The binder covered a mostly helical patch on a toxin from an unclassified Elusimicrobiota organism, together with the loops on either side. The patch mixed exposed leucines and prolines with polar and positively charged side chains. The binder, a 66-residue minibinder, lay against it with its second and third helices.

Target sequence, possibly one domain of the toxin: MAASRKQVQNFLTNFKKAAQQELSVIPRKINLEFLTQHGLTPKERKEVILGLTVKDYFKGPEGDERAPGPQDIWFFGVEYQYLEIYIKLQLVEEKEESTGTAIKHAKCISFHQAQWPMRYPYEGE

Starting binder sequence: NKGSPTYLRDRAEILRRMAKLSQPATKKAAQNLLDHFEKGKMSGESALELLKEIKALDEKGKDNEV

This is the structural model for those sequences.
């Protein structure tokens, strides 16, 4: 079931706020092969992610059946330099017990060539 | 500029870090990275930053081999 436009925008706003401070990218073979094969840099990857809008939303939030956890994975797609890039993002909230302060961690799970067609509910908006 | 002290320093550091990689996939990724750097398509700063990620993946593979 697709999230509403407002829900997607709220996620992007919160994710980008956390990612400005620190963006953690999961070191996966497919992610690194994609960057090194195309000469893309970590800076370009961060810039593409920070430039995402509601029209780039594909689906989510969902859980990954191969990686158990809460349903908090959001899926995006964007064209960059003629590459259709599949992007999986997660915003993880941790609460420091001693202070009660909420700390949010921006994680990029996937950043690589799309391997199947994707539909964007809000493209054209 | 391939003759500059900055280029030579960055290239030497990239090669030094590549030599410490143990996994076939990370070695290949690092070779692709070096090729882009030598062609002037990737800065030394970007290459060294990406090598940190490649090393992290390489270390994960070593742990799984045990």
């Amino acid at each position: 079931m697709a999230a509403s436009r407002k829900q997607v925008q709220n996620f992007l706003t919160n994710f980008k706020k956390a990612a400005q401070q620190e963006l953690s990218v999961i070191p996966r073979k497919i992610n690194l092969e994609f960057l090194t094969q195309h000469g893309l840099t970590p800076k370009e990857r961060k810039e593409v992610i920070l430039g995402l809008t509601v029209k780039d939303y594909f689906k989510g939030p969902e859980g990954d059946e191969r990686a158990p956890g809460p349903q908090d994975i959001w899926f995006f797609g964007v064209e960059y330099q003629y590459l259709e890039i599949y992007i999986k993002l997660q915003l993880v909230e941790e609460k420091e017990e001693s202070t009660g302060t909420a700390i949010k961690h921006a994680k990029c799970i996937s950043f690589h060539q799309a391997q199947w067609p994707m539909r964007y509910p809000y493209e054209g908006e | 500029n391939k003759g500059s002290p900055t280029y030579l320093r960055d290239r030497a550091e990239i090669l030094r870090r590549m030599a410490k990689l143990s996994q076939p996939a990370t070695k290949k990724a690092a070779q692709n990275l070096l090729d882009h750097f030598e062609k002037g398509k990737m800065s030394g700063e970007s290459a060294l930053e990406l090598l940190k990620e490649i090393k992290a993946l390489d270390e994960k593979g070593k742990d799984n081999e045990v």

Nothing here was measured, and all structures and binding effects are computational predictions.

In the starting model, the binder's second helix ran past target K29 and T36, with binder H36 hydrogen bonding to the target backbone. The third helix covered target P27, L32, L35 and P42, and binder E53 formed a salt bridge with target R45. Each design added mutations to the current lead, initially this starting binder, and was compared with it.

Relative to the current lead, E53Y greatly weakened the predicted association with the target. The glutamate, on the third helix, had rested against target L32 while pairing with R45. Tyrosine kept L32, reached L35 and P42, and hydrogen bonded to R45, but it could not supply a negative charge. Contacts along the second helix also shifted, with binder A25 losing target K29 and binder H36 losing G39. The added nonpolar contact apparently did not make up for the salt bridge.

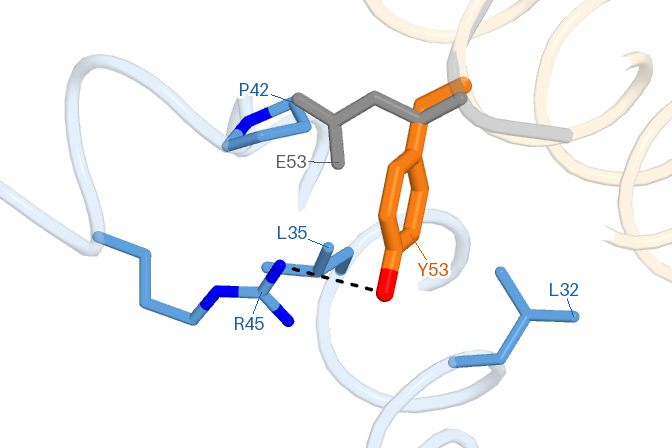
E53Y near target L32, L35, P42 and R45, with the old binder laid onto the new pose; in close-ups the old side chain is gray, the new one orange and the target's residues blue. Here and below, any dashes link polar atoms that lie close in one sampled model; a bond that most other predictions lack is treated as absent in the text.

With the current lead as the baseline, L33H/E49M sharply lowered predicted affinity. Binder L33, on the second helix, had only grazed target T36, while E49, on the third, had leaned on P42. The variant could not be placed reliably on the target, so its contacts offered no explanation, and neither mutation could be singled out.

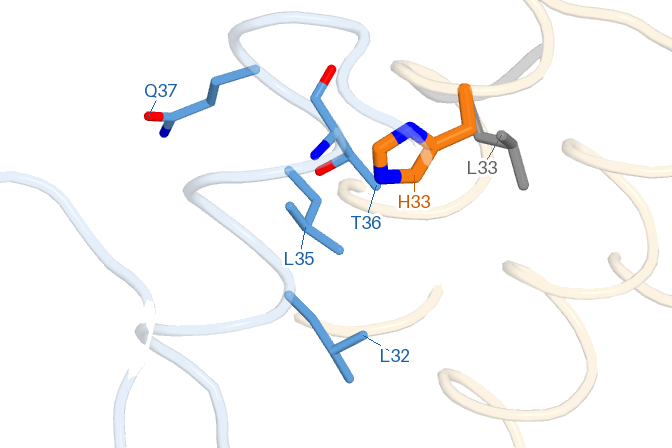
L33H near target L32, L35, T36 and Q37, with the variant laid onto the earlier design's pose.

With L33G introduced, the computed affinity for the target fell steeply. Glycine gave up the leucine's slight contact with target T36, while binder A29 gained one with L32. So small a change at the interface hardly explained the result. The leucine may have supported the binder's own fold, and glycine tends to destabilize helices.

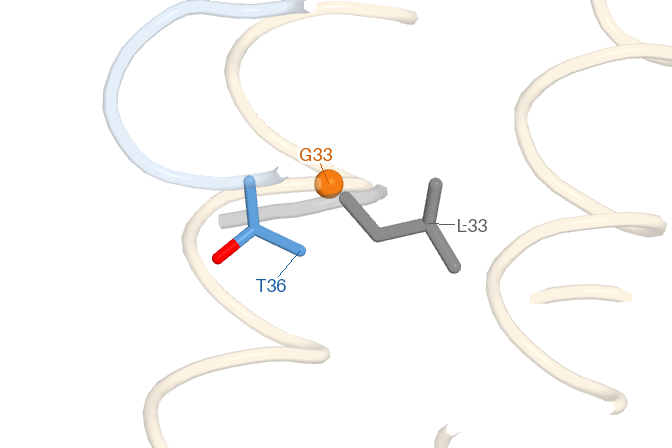
L33G beside target T36.

N64D made the binder stick to the target more tightly in the prediction. The asparagine, in the binder's C-terminal tail, had made no lasting contact, whereas aspartate brushed target I26 and R28. A negative charge plausibly suited this region, where target R28, K29 and R66 lie. This design became the current lead.

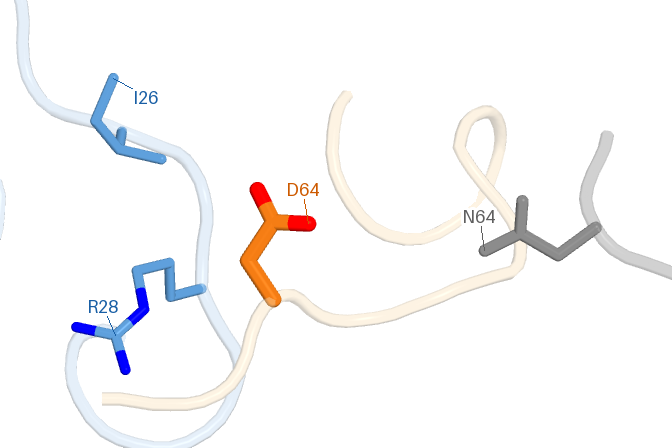
N64D near target I26 and R28, with the old binder laid onto the new pose.

The S46A/V66Y design was a tighter predicted binder than the current lead. On the third helix, alanine sat against target T41 just as serine had. At the end of the tail, valine had found no stable partner, but tyrosine lay against target I26, R28, R66 and I109. An aromatic ring can cover both isoleucines and the long stems of arginines, which made it an attractive explanation, although alanine may also have helped by favoring the helix. The two mutations were not separated, and both were carried forward with N64D.

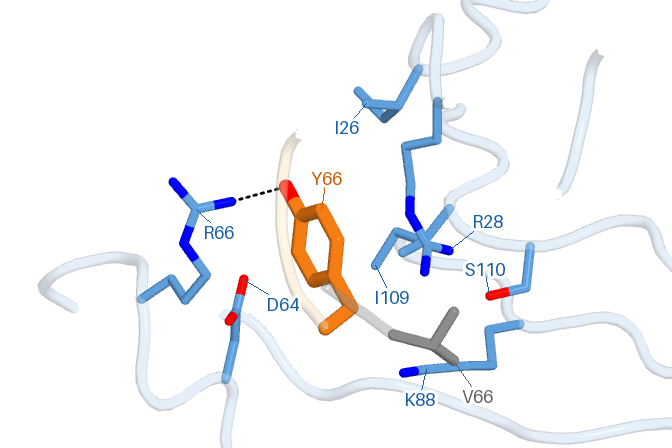
V66Y among target I26, R28, D64, R66, K88, I109 and S110.

E53G greatly weakened the modelled association. Glycine lost the salt bridge to target R45 and kept only a trace of the contact with L32. Binder A25 also lost target K29, A56 lost P27, and D63 lost a hydrogen bond to the K29 backbone. As with tyrosine, the missing charge was a likely cause, here perhaps compounded by a more flexible helix.

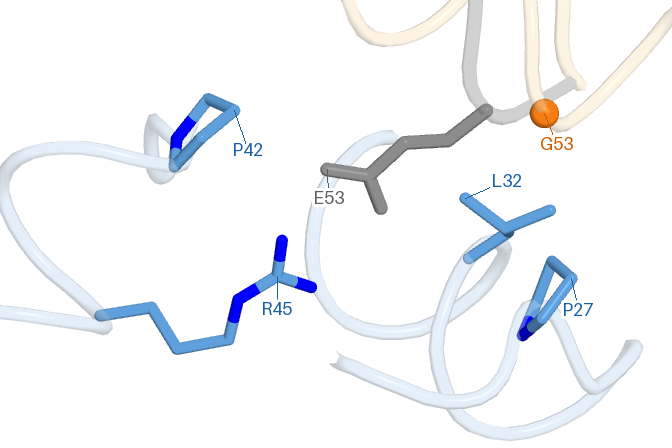
E53G with target P27, L32, P42 and R45.

Against the current lead, E49K kept predicted affinity at about baseline. Glutamate had rested on target P42, and lysine only skimmed it. That a charge reversal mattered so little suggested that this position, one helical turn from binder E53, had no important electrostatic role. The lead kept E49.

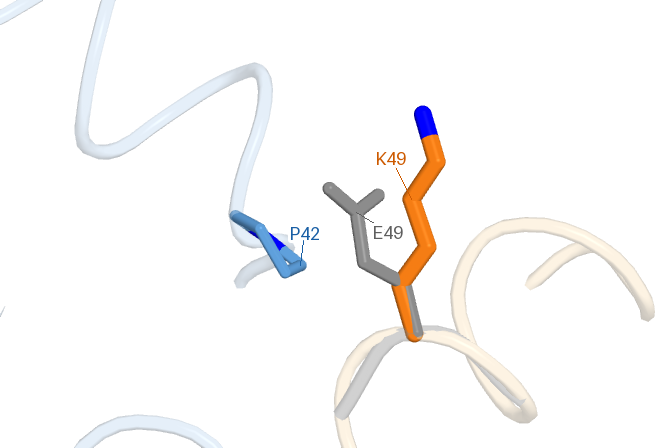
E49K beside target P42.

With K60M introduced, the predicted affinity fell. The lysine, near the end of the third helix, had donated a hydrogen bond to the backbone of target P27. A methionine side chain cannot do that, and it made only glancing contact with the proline. The lost hydrogen bond probably accounted for the decline.

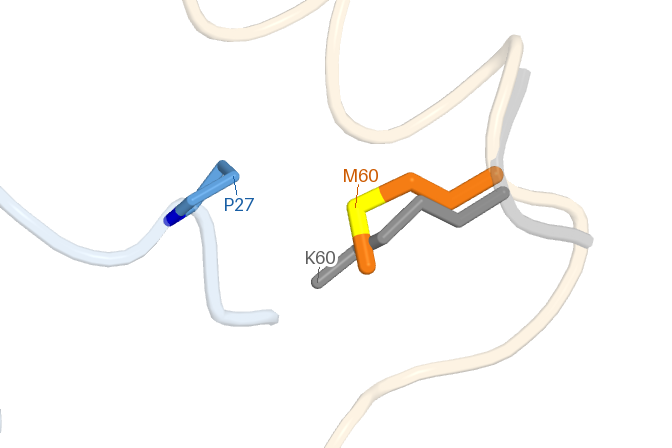
K60M beside target P27.

L33A/L57M was predicted to make the binder stick less tightly. Alanine at position 33 still grazed target T36. On the third helix, L57 had nestled among target P27, R28, K29 and L32, and methionine kept these except K29, while binder L50 picked up T36. A poorer fit at 57 or reduced bulk at 33 could each have contributed.

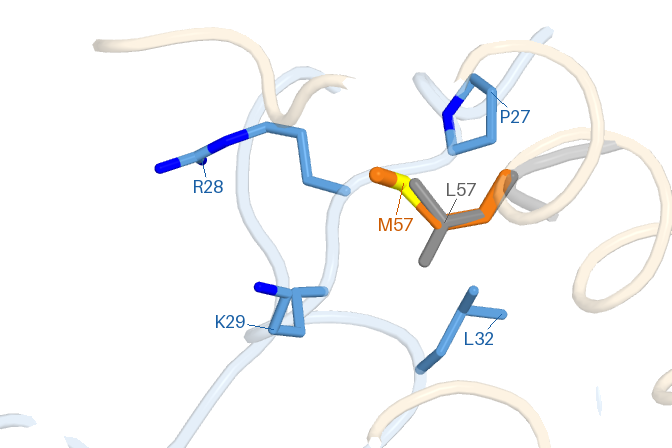
L57M among target P27, R28, K29 and L32.

The L57Q design was a far looser predicted binder than the current lead. Glutamine still reached target P27, K29 and L32 but lost R28. Binder A56 came away from P27, and L50 again gained T36. The likely problem was a polar amide placed against proline and leucine, where it would shed water without good hydrogen bonds in return.

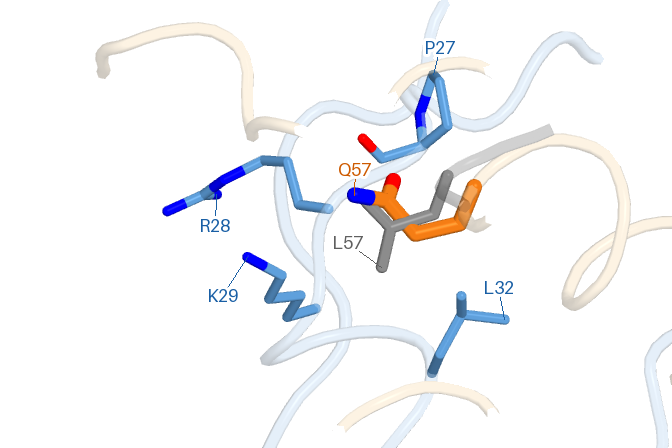
L57Q among target P27, R28, K29 and L32.

Relative to the current lead, E49D/Y66T greatly weakened the computed association. Aspartate still met target P42, but threonine held none of the tyrosine's contacts with I26, R28, R66 and I109. Binder D63 also let go of target K29, including its backbone hydrogen bond. This looked like release of the tail, though an effect of E49D could not be excluded.

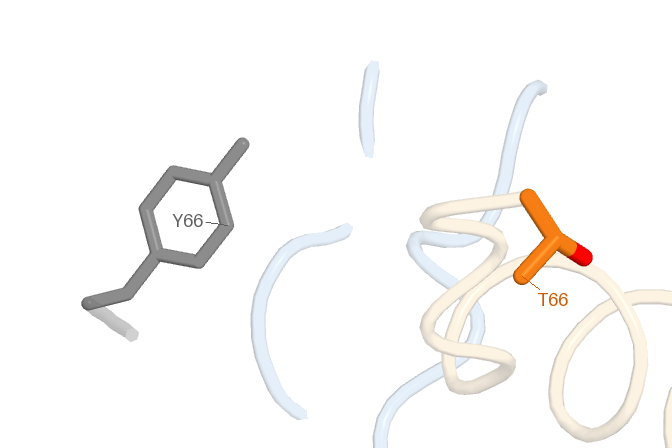
Y66T with the old binder laid onto the new pose, and no target residue close enough to be drawn.

E49D/Y66R sharply lowered predicted affinity. Aspartate now scarcely reached target P42, and arginine, despite its length, found no lasting contact at the tyrosine's site, perhaps repelled by the target's arginines. Binder D63 again lost target K29, and A56 lost P27. This design and the previous one both pointed to the ring as an anchor for the tail, but they shared E49D, so neither isolated it.

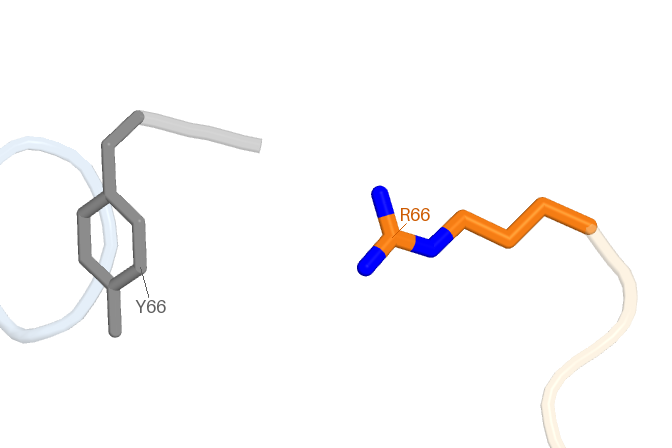
Y66R with the old binder laid onto the new pose, and no target residue close enough to be drawn.

With E53A introduced, the modelled affinity fell steeply. Alanine kept the contact with target L32 but not the salt bridge to R45. Further along the helix, binder A56 lost target P27, and L57 lost P27 and R28. Since alanine favors helices, flexibility was an unlikely cause. What tyrosine, glycine and alanine had in common was the missing negative charge.

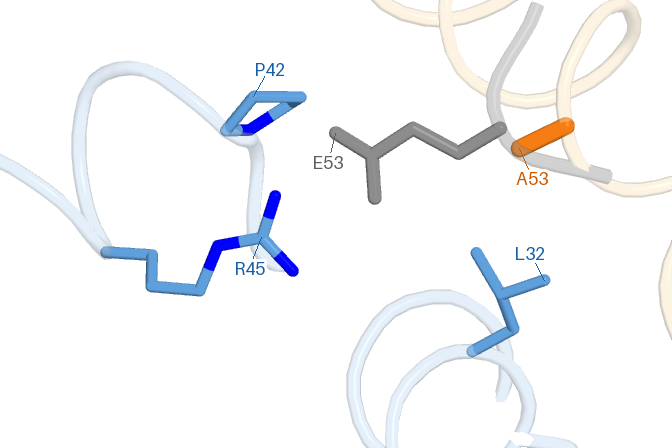
E53A with target L32, P42 and R45.

A25E made the binder stick less tightly in the prediction. On the second helix, both alanine and glutamate lay against target K29, and no salt bridge appeared. The contacts did not explain the loss, although nearby target E33 may have disfavored another acid.

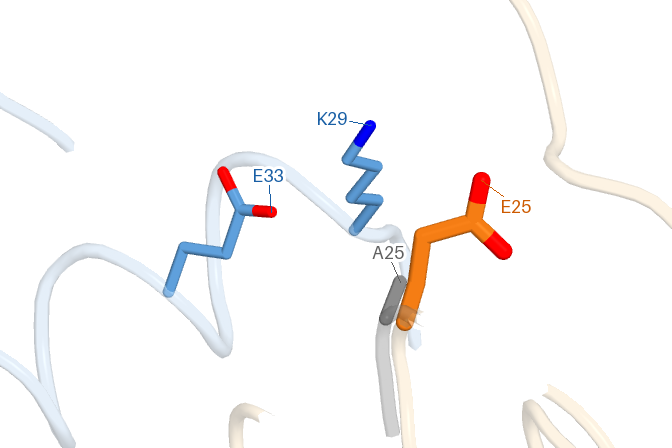
A25E near target K29 and E33.

The D63Y design was expected to be a much looser binder than the current lead. The aspartate, in the tail, had lain against target K29 and hydrogen bonded to its backbone. With tyrosine, the model settled on no trustworthy binding arrangement. A small acidic residue may have suited this close approach to the backbone in a way that a bulky ring could not.

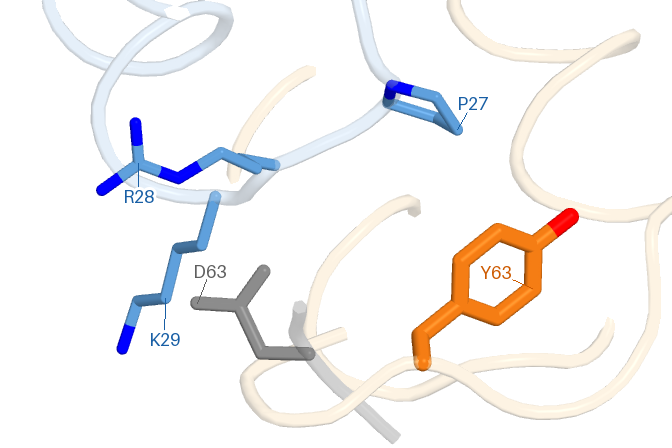
D63Y near target P27, R28 and K29.

A29M strengthened the predicted association with the target. Alanine, on the second helix, had touched only target T36, whereas methionine stretched across K29, L32, E33 and T36. Its flexible, nonpolar side chain seemed to fill spare room along the target helix. That apparently outweighed the loss of binder H36's hydrogen bond to the Q37 backbone and of E49's contact with P42. This design became the current lead.

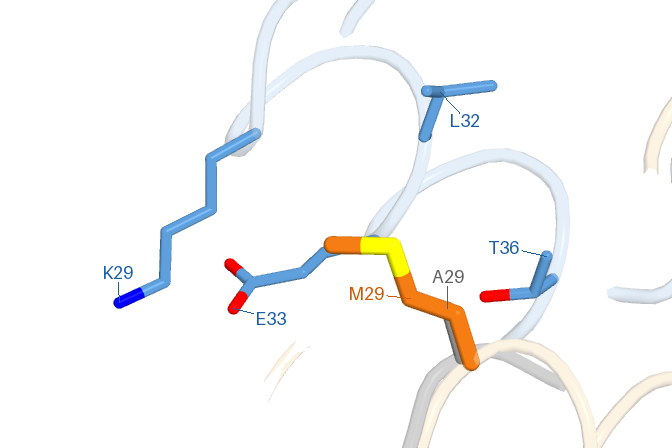
A29M against target K29, L32, E33 and T36.

With the current lead as the baseline, A56E left predicted affinity about unchanged. Alanine and glutamate both rested on target P27, suggesting that this third-helix position had room for a longer side chain but offered its charge no partner. The mutation was not kept.

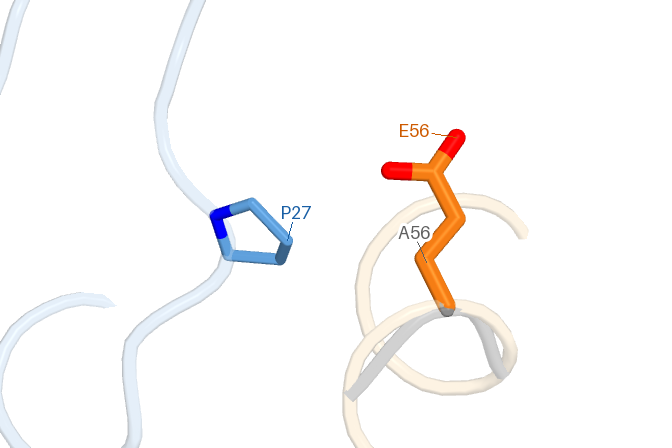
A56E beside target P27.

The best design overall carried A29M/S46A/N64D/V66Y. It was predicted to bind far better than the starting binder, with a confidently modelled interface.

Final binder sequence: NKGSPTYLRDRAEILRRMAKLSQPATKKMAQNLLDHFEKGKMSGEAALELLKEIKALDEKGKDDEY

In this model, binder D64 formed a salt bridge with target R66 and lay against I26 and R28, while binder Y66 covered target R28, R66 and I109.

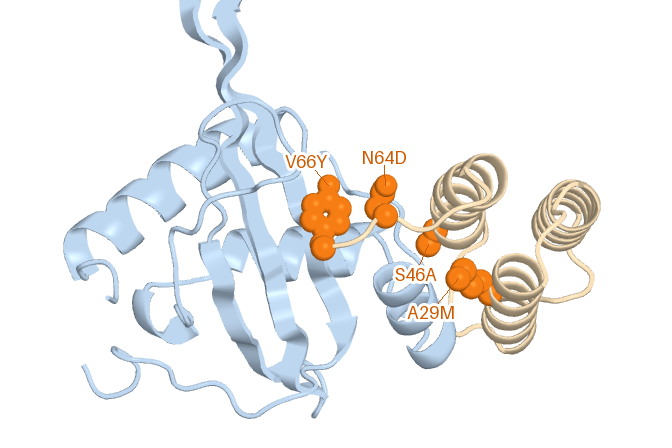
The whole final complex, with the target pale blue, the binder pale orange and the side chains that differ from the start as orange spheres.

For this target, the predictions favored nonpolar cover around target L32, flanked by specific polar contacts. On the binder, that meant methionine at 29, leucine at 57 and glutamate at 53 to pair with target R45. Binder H36, L50 and I54 also stayed in the interface, though they were never varied. At the target's basic loop, the predictions favored lysine at binder position 60, aspartates at 63 and 64 and, less certainly, tyrosine at 66. Position 49 tolerated lysine and position 56 glutamate, with no predicted gain. The changes to avoid were removing the charge at 53, placing a polar residue at 57, glycine at 33 or glutamate at 25, and trading the hydrogen-bonding residues at 60 or 63 for more hydrophobic ones.